# Reading a minibinder's interface with a nucleotidyltransferase domain

The surface this binder covers runs from aspartate-rich loops, across a strand and exposed hydrophobic side chains, to helices bearing both charged and aromatic residues. It belongs to a nucleotidyltransferase domain-containing protein from Methanomicrobiales. The binder, 65 residues long, lays its second helix along it.

Target sequence: MKEPDSLKSISVLTPSVLQVIIRRIVAATNPDKIILFGSYATGKPDKDSDLDLLVIMHSSEPRHRRAPIINRALAGLLIPKDILVYTPEEIEEWKDVPLAFITQVMKTGVVVYDKKQKVSEPGPV

Starting binder sequence: PSRIERPEAEIRSLKGRMAAIRNGSSGLSEEEKEELLRPLERKLMKAQMRLGEALMDARAAARAQ

Every structure and every effect on binding here is computed by a predictive model, and none is measured. Each step makes substitutions in the best design so far and is compared with that design.

## The middle of the second helix

Q: In step 1, how does Glu34Tyr/Met49Phe/Arg59His compare with the starting design?

A: It brings a large predicted loss. In the starting binder, Met49 lies against the target's Asp82, Leu84 and Phe101, Arg59 forms a salt bridge with target Glu93, and Glu34 only grazes target Lys44. The variant has no reliable placement on the target. A rigid ring at 49 may fit poorly, and the shorter, mostly neutral histidine may give up the bridge, but these effects cannot be separated.

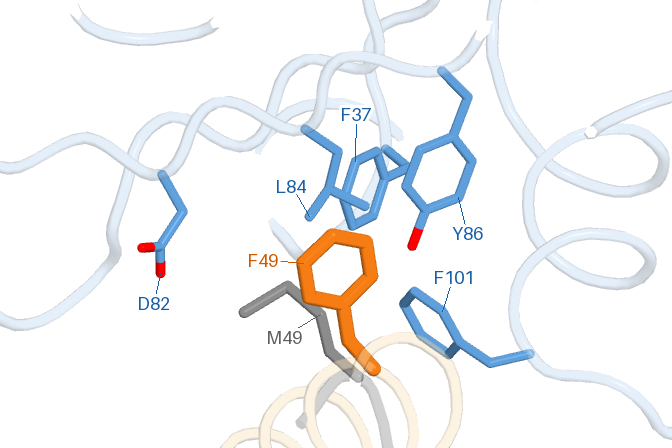
Met49Phe near target Asp82, Leu84 and Phe101, with the old side chain gray, the new one orange and target residues blue. Only one of the repeated predictions is pictured each time, with dashes for its possible hydrogen bonds; some don't hold up in repeat predictions, and the text doesn't count them.

Q: What does Pro7Ala/Ala19Asp/Met49Arg do in step 2?

A: Predicted binding is stronger, and all three substitutions are carried forward. Arg49 keeps methionine's packing against target Leu84 and Phe101 and adds a salt bridge to Asp82, while binder Lys46 stops packing against target Asp50. Positions 7 and 19, in the first helix, make no lasting target contact before or after. Arginine is thus the likeliest contributor, though it is not tested alone.

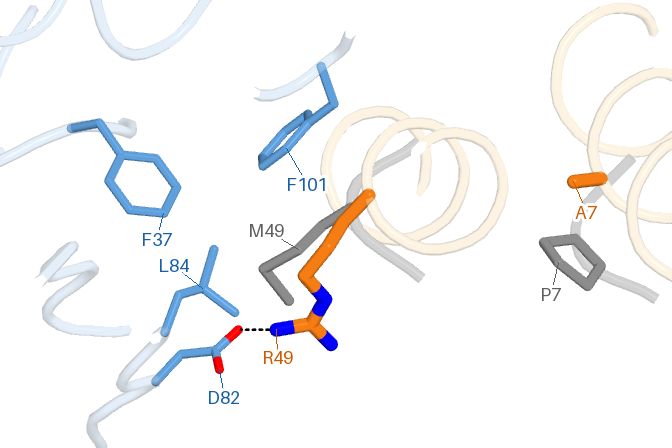
Met49Arg and Pro7Ala, shown with target Phe37, Asp82, Leu84 and Phe101.

Q: How does Arg49Ser/Glu53Met/Leu55Met fare in step 3?

A: It is far inferior by the score, and the model cannot place it with confidence. Serine is probably too short to replace Arg49 against target Asp82, Leu84 and Phe101. The binder also exchanges Leu55, which rests on target Trp94, and Glu53, which skims target Arg63, Leu84 and Tyr86, so the cause may be shared.

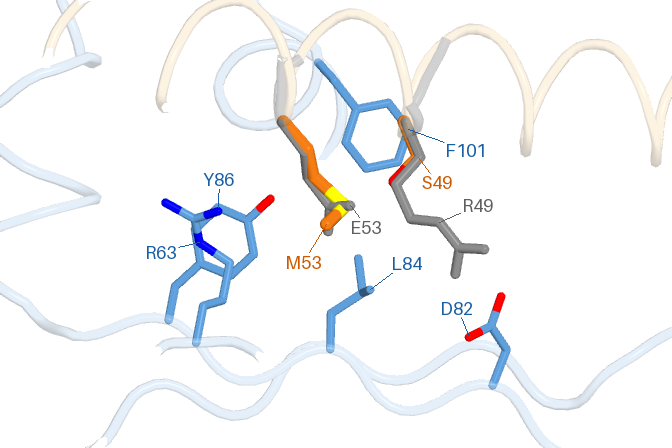
Arg49Ser and Glu53Met beside target Arg63, Asp82, Leu84, Tyr86 and Phe101.

Q: Step 4 tries Gln48Pro/Arg49Met/Leu55Gln. What follows?

A: Predicted binding is much weaker, with no dependable pose. Methionine at 49 gives up the bridge to target Asp82, but the starting design accommodates it, so the other substitutions are more suspect. Binder Gln48 only brushes target Phe101, yet proline there could disrupt the helix. Glutamine at 55 puts a polar group where leucine covers target Trp94.

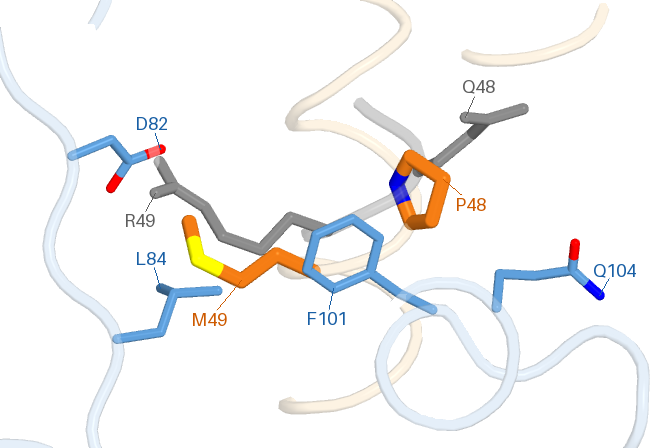
Arg49Met and Gln48Pro with target Asp82, Leu84, Phe101 and Gln104.

## Toward the ends of the second helix

Q: What is the effect of the binder's Arg63Lys in step 5?

A: Predicted binding is essentially unchanged, and arginine is kept. Near the binder's C-terminus, both side chains form a salt bridge with target Glu93. This suggests that a long, positive residue is enough here.

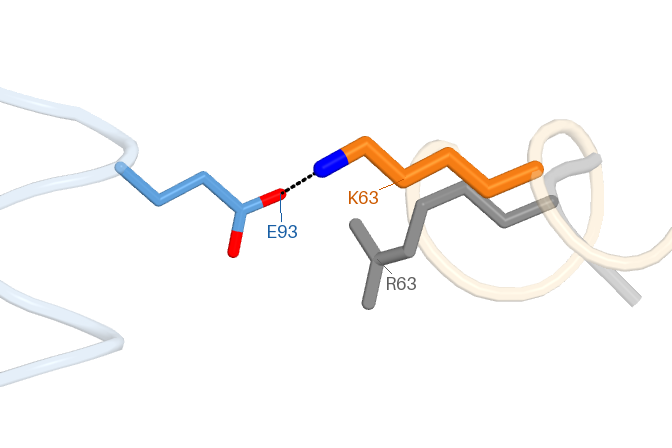
The binder's Arg63Lys opposite target Glu93.

Q: What comes of Met56Gln in step 6?

A: The result is a large predicted loss. Binder Met56 nestles among the target's Arg63, Tyr86, Glu90 and Trp94, whereas the glutamine variant has no credible docked position. The two side chains are similar in length, so the likely problem is a polar amide in a site that favors flexible, nonpolar packing.

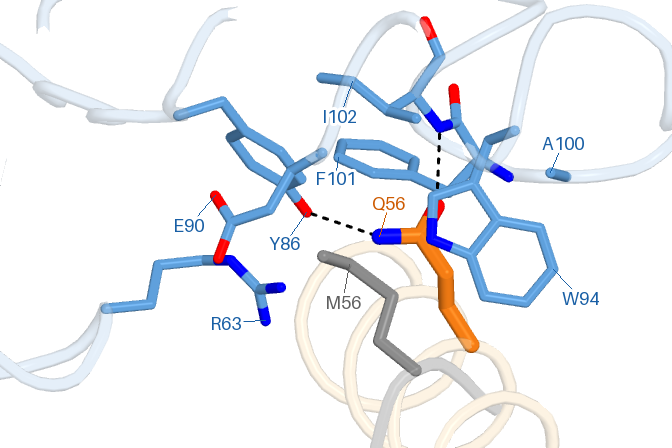
Met56Gln among target residues including Arg63, Tyr86, Glu90 and Trp94.

Q: In step 7, where does Arg38Tyr leave the design?

A: It is far inferior by the score. Binder Arg38 lies against Asp46 in an acidic target loop, and with tyrosine the model no longer settles on a pose. Positive charge near this loop plausibly matters more than that modest contact suggests, although the ring's bulk could also interfere.

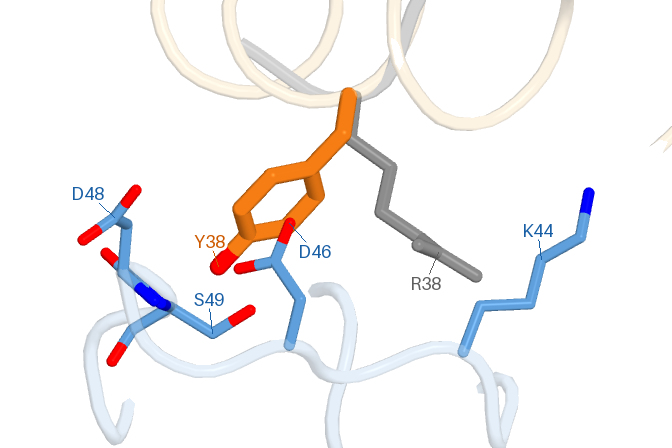
Arg38Tyr beside target Lys44, Asp46, Asp48 and Ser49.

Q: How does Asp57Phe perform in step 8?

A: Predicted binding is much weaker, and the binder's placement becomes uncertain. Binder Asp57 forms a salt bridge with the target's Arg63, a positive residue on a largely acidic surface. Phenylalanine cannot make that pairing and adds a bulky hydrophobic group, either of which could explain the loss.

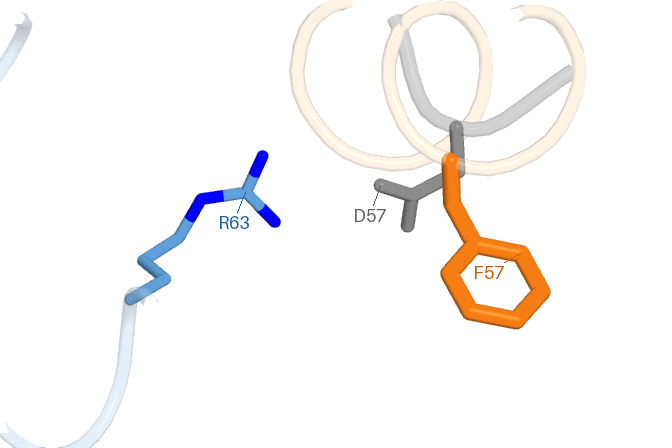
Asp57Phe next to the target's Arg63.

## Along the binding face

Q: Step 9 combines Arg38Ile/Arg49Ser/Asp57Asn. What is the outcome?

A: A large predicted loss follows, with no trustworthy pose. Each substitution removes a binder charge that faces an opposite one on the target: Arg38 by Asp46, Arg49 by Asp82 and Asp57 by Arg63. Serine probably also forfeits the packing at 49. No single substitution can be assigned the loss.

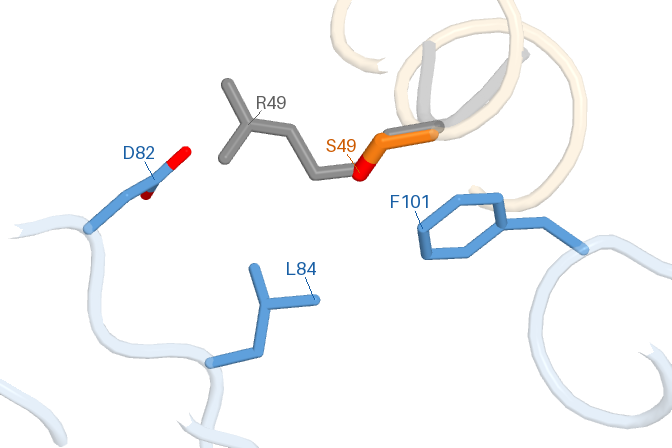
Arg49Ser with target Asp82, Leu84 and Phe101.

Q: What happens with Glu34Asp/Met45Glu/Glu53His in step 10?

A: The variant is far inferior by the score and cannot be docked confidently. Binder Glu34 and Glu53 make only glancing contacts, while Met45 packs against target Phe37 and Phe101. Replacing it with a carboxylate, beside aromatic rings and near the target's aspartates, is the most plausible cause, though it is not isolated.

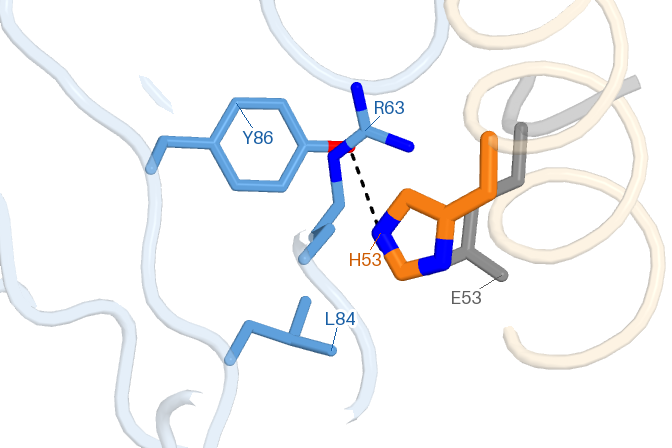
Glu53His near target Arg63, Leu84 and Tyr86.

## Opposite the target's Asp82 and Phe101

Q: What does Arg49Glu do in step 11?

A: Predicted binding is much weaker, and no convincing pose remains. Binder Arg49 pairs with target Asp82 while lying across Leu84 and Phe101. Glutamate reverses the charge, probably turning attraction to Asp82 into repulsion.

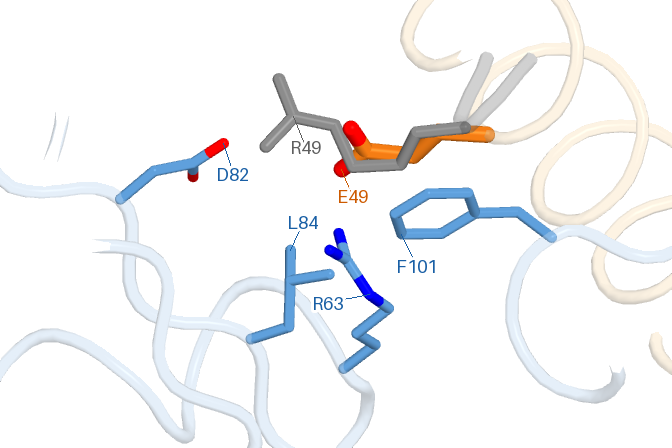
Arg49Glu with target Arg63, Asp82, Leu84 and Phe101.

Q: What does Arg49Gln do in step 12?

A: It yields a predicted gain and joins the best design so far. Gln49 still packs against target Leu84 and Phe101, but the salt bridge to Asp82 is gone, and binder Met45 loses touch with Phe101. The contacts alone do not explain the gain. Since glutamine and glutamate are nearly the same shape, the site appears to reject negative charge without requiring positive charge.

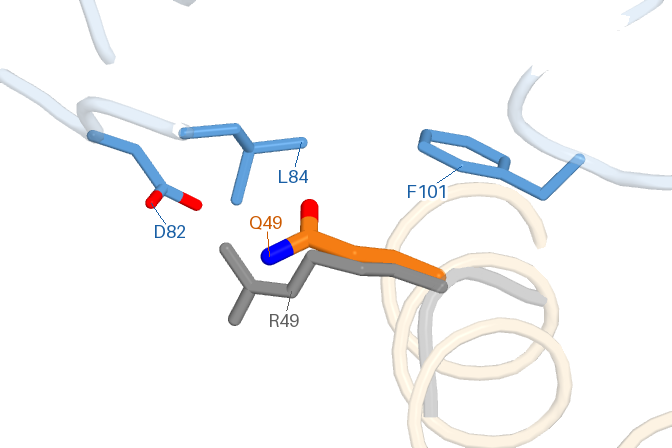
Arg49Gln with target Asp82, Leu84 and Phe101.

Q: How does Gln48Arg compare in step 13?

A: It is about level by the score, so glutamine stays. Either residue only grazes target Phe101. Elsewhere, binder Met45 regains Phe101 and Glu53 packs against target Arg63, while Arg38 loses a salt bridge it has acquired with target Asp46 and Leu55 leaves Trp94. These shifts may offset one another.

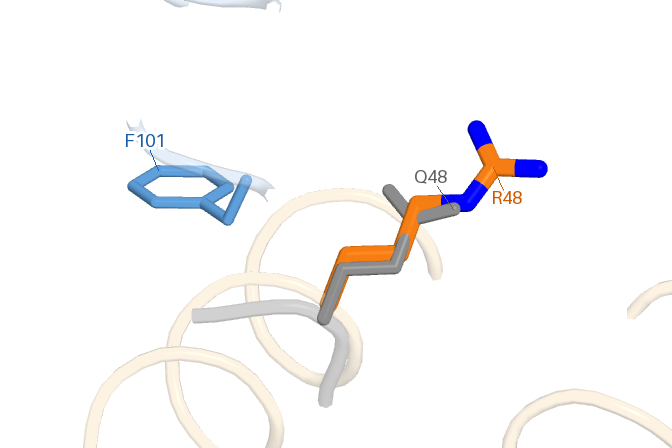
Gln48Arg beside target Phe101.

## Across the target's aromatic residues

Q: Step 14 makes Met56Val. How does it fare?

A: It produces a large predicted loss, leaving the binding pose unresolved. Valine is hydrophobic, but probably too short to reach target Arg63, Tyr86, Glu90 and Trp94 as methionine does, and its branching suits a helix less well. Together with step 6, this suggests that the site needs both reach and nonpolar character.

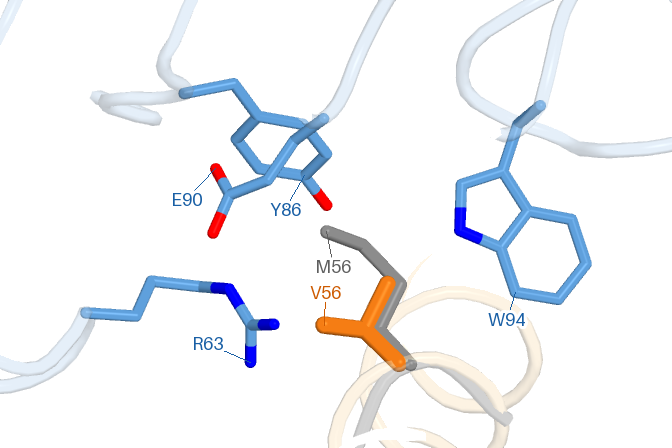
Met56Val facing target Arg63, Tyr86, Glu90 and Trp94.

Q: What is the result of Arg38Glu/Met56Tyr/Arg63Lys in step 15?

A: Predicted binding is much weaker, with no reliable arrangement of the two chains. Lysine at binder position 63 is neutral in effect in step 5, which points to the other substitutions. Glu38 replaces a salt bridge to target Asp46 with a like charge, and tyrosine may be too broad and rigid for methionine's place by target Tyr86 and Trp94. Either could suffice.

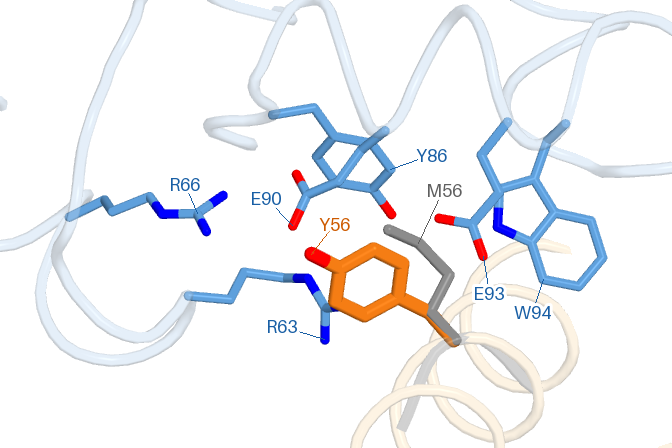
Met56Tyr among target residues including Arg63, Tyr86, Glu90 and Trp94.

Q: In step 16, what does Met45Val/Lys46Ala/Gln48Phe bring?

A: The design is far inferior by the score, and its pose is undetermined. Binder Lys46 forms salt bridges with target Asp50, Asp52 and Asp82, which alanine cannot supply. That is a likely cause, but valine also shortens the side chain resting on target Phe37, and phenylalanine adds bulk where Gln48 skims target Phe101.

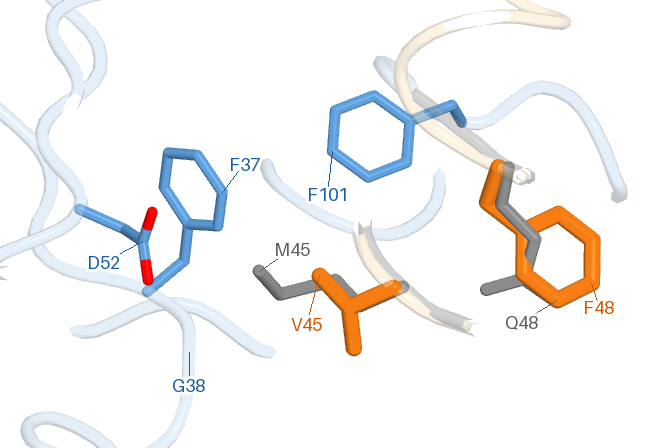
Met45Val and Gln48Phe with target Phe37, Gly38, Asp52 and Phe101.

Q: What does Gly52His do in step 17?

A: It gives a predicted gain and is kept. Binder Gly52 scarcely reaches target Phe101, whereas histidine packs against Tyr86, Trp94, Phe101 and Ile102, apparently filling space that glycine leaves empty. Binder Glu53 also gains packing and a backbone hydrogen bond with target Arg63, while Arg38 loses its salt bridge to target Asp46.

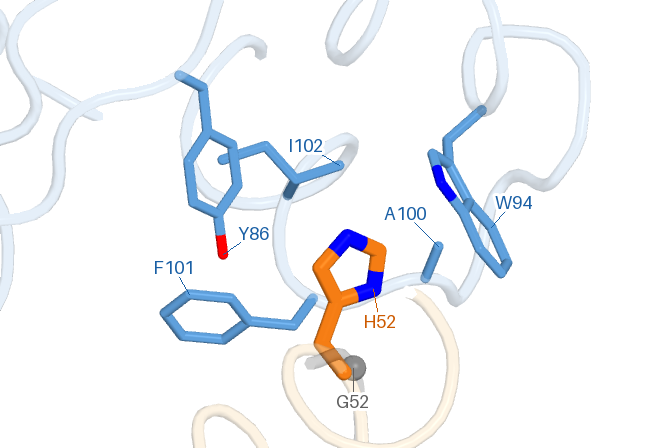
Gly52His among target Tyr86, Trp94, Ala100, Phe101 and Ile102.

## The whole interface

The best design overall comes from step 17 and differs from the start by Pro7Ala/Ala19Asp/Met49Gln/Gly52His. Its predicted binding is much stronger than the starting design's, and its interface is modelled with confidence.

Final binder sequence: PSRIERAEAEIRSLKGRMDAIRNGSSGLSEEEKEELLRPLERKLMKAQQRLHEALMDARAAARAQ

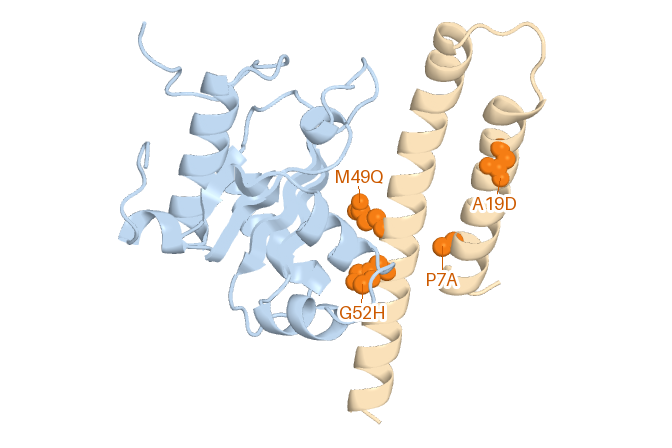
The final complex, with the target pale blue, the binder pale orange and side chains that differ from the start as orange spheres.

At the acidic end of this target, the predictions favor long, positive binder side chains. Arg38 lies against target Asp46, Arg42 pairs with Asp46 and Asp48, and Lys46 with Asp50, Asp52 and Asp82. Of these positions, only 38 is tested alone.

In the middle, they favor side chains that cover the target's hydrophobic surface. Binder Met45 rests on target Phe37 and Gly38. Position 49 suits a long, unbranched residue that is not acidic, with glutamine the best tried; in the final model it packs against target Leu84 and Phe101 and hydrogen-bonds to Asp82. Histidine at 52 fills the aromatic hollow, Leu55 covers target Trp94, and position 56 prefers methionine to every alternative tried.

At the far end, they favor complementary charges. Binder Glu53 and Asp57 pair with the target's Arg63, and Glu53 also hydrogen-bonds to target Tyr86. Binder Arg59 and Arg63 pair with target Glu93, with lysine equally acceptable at 63.

The predictions argue against negative charge facing the target's aspartates, polar or short replacements for binder Met56, and aromatic rings in place of Arg38 or Asp57. Proline within the binding helix and removal of binder Lys46 also look risky, though both appear only alongside other substitutions.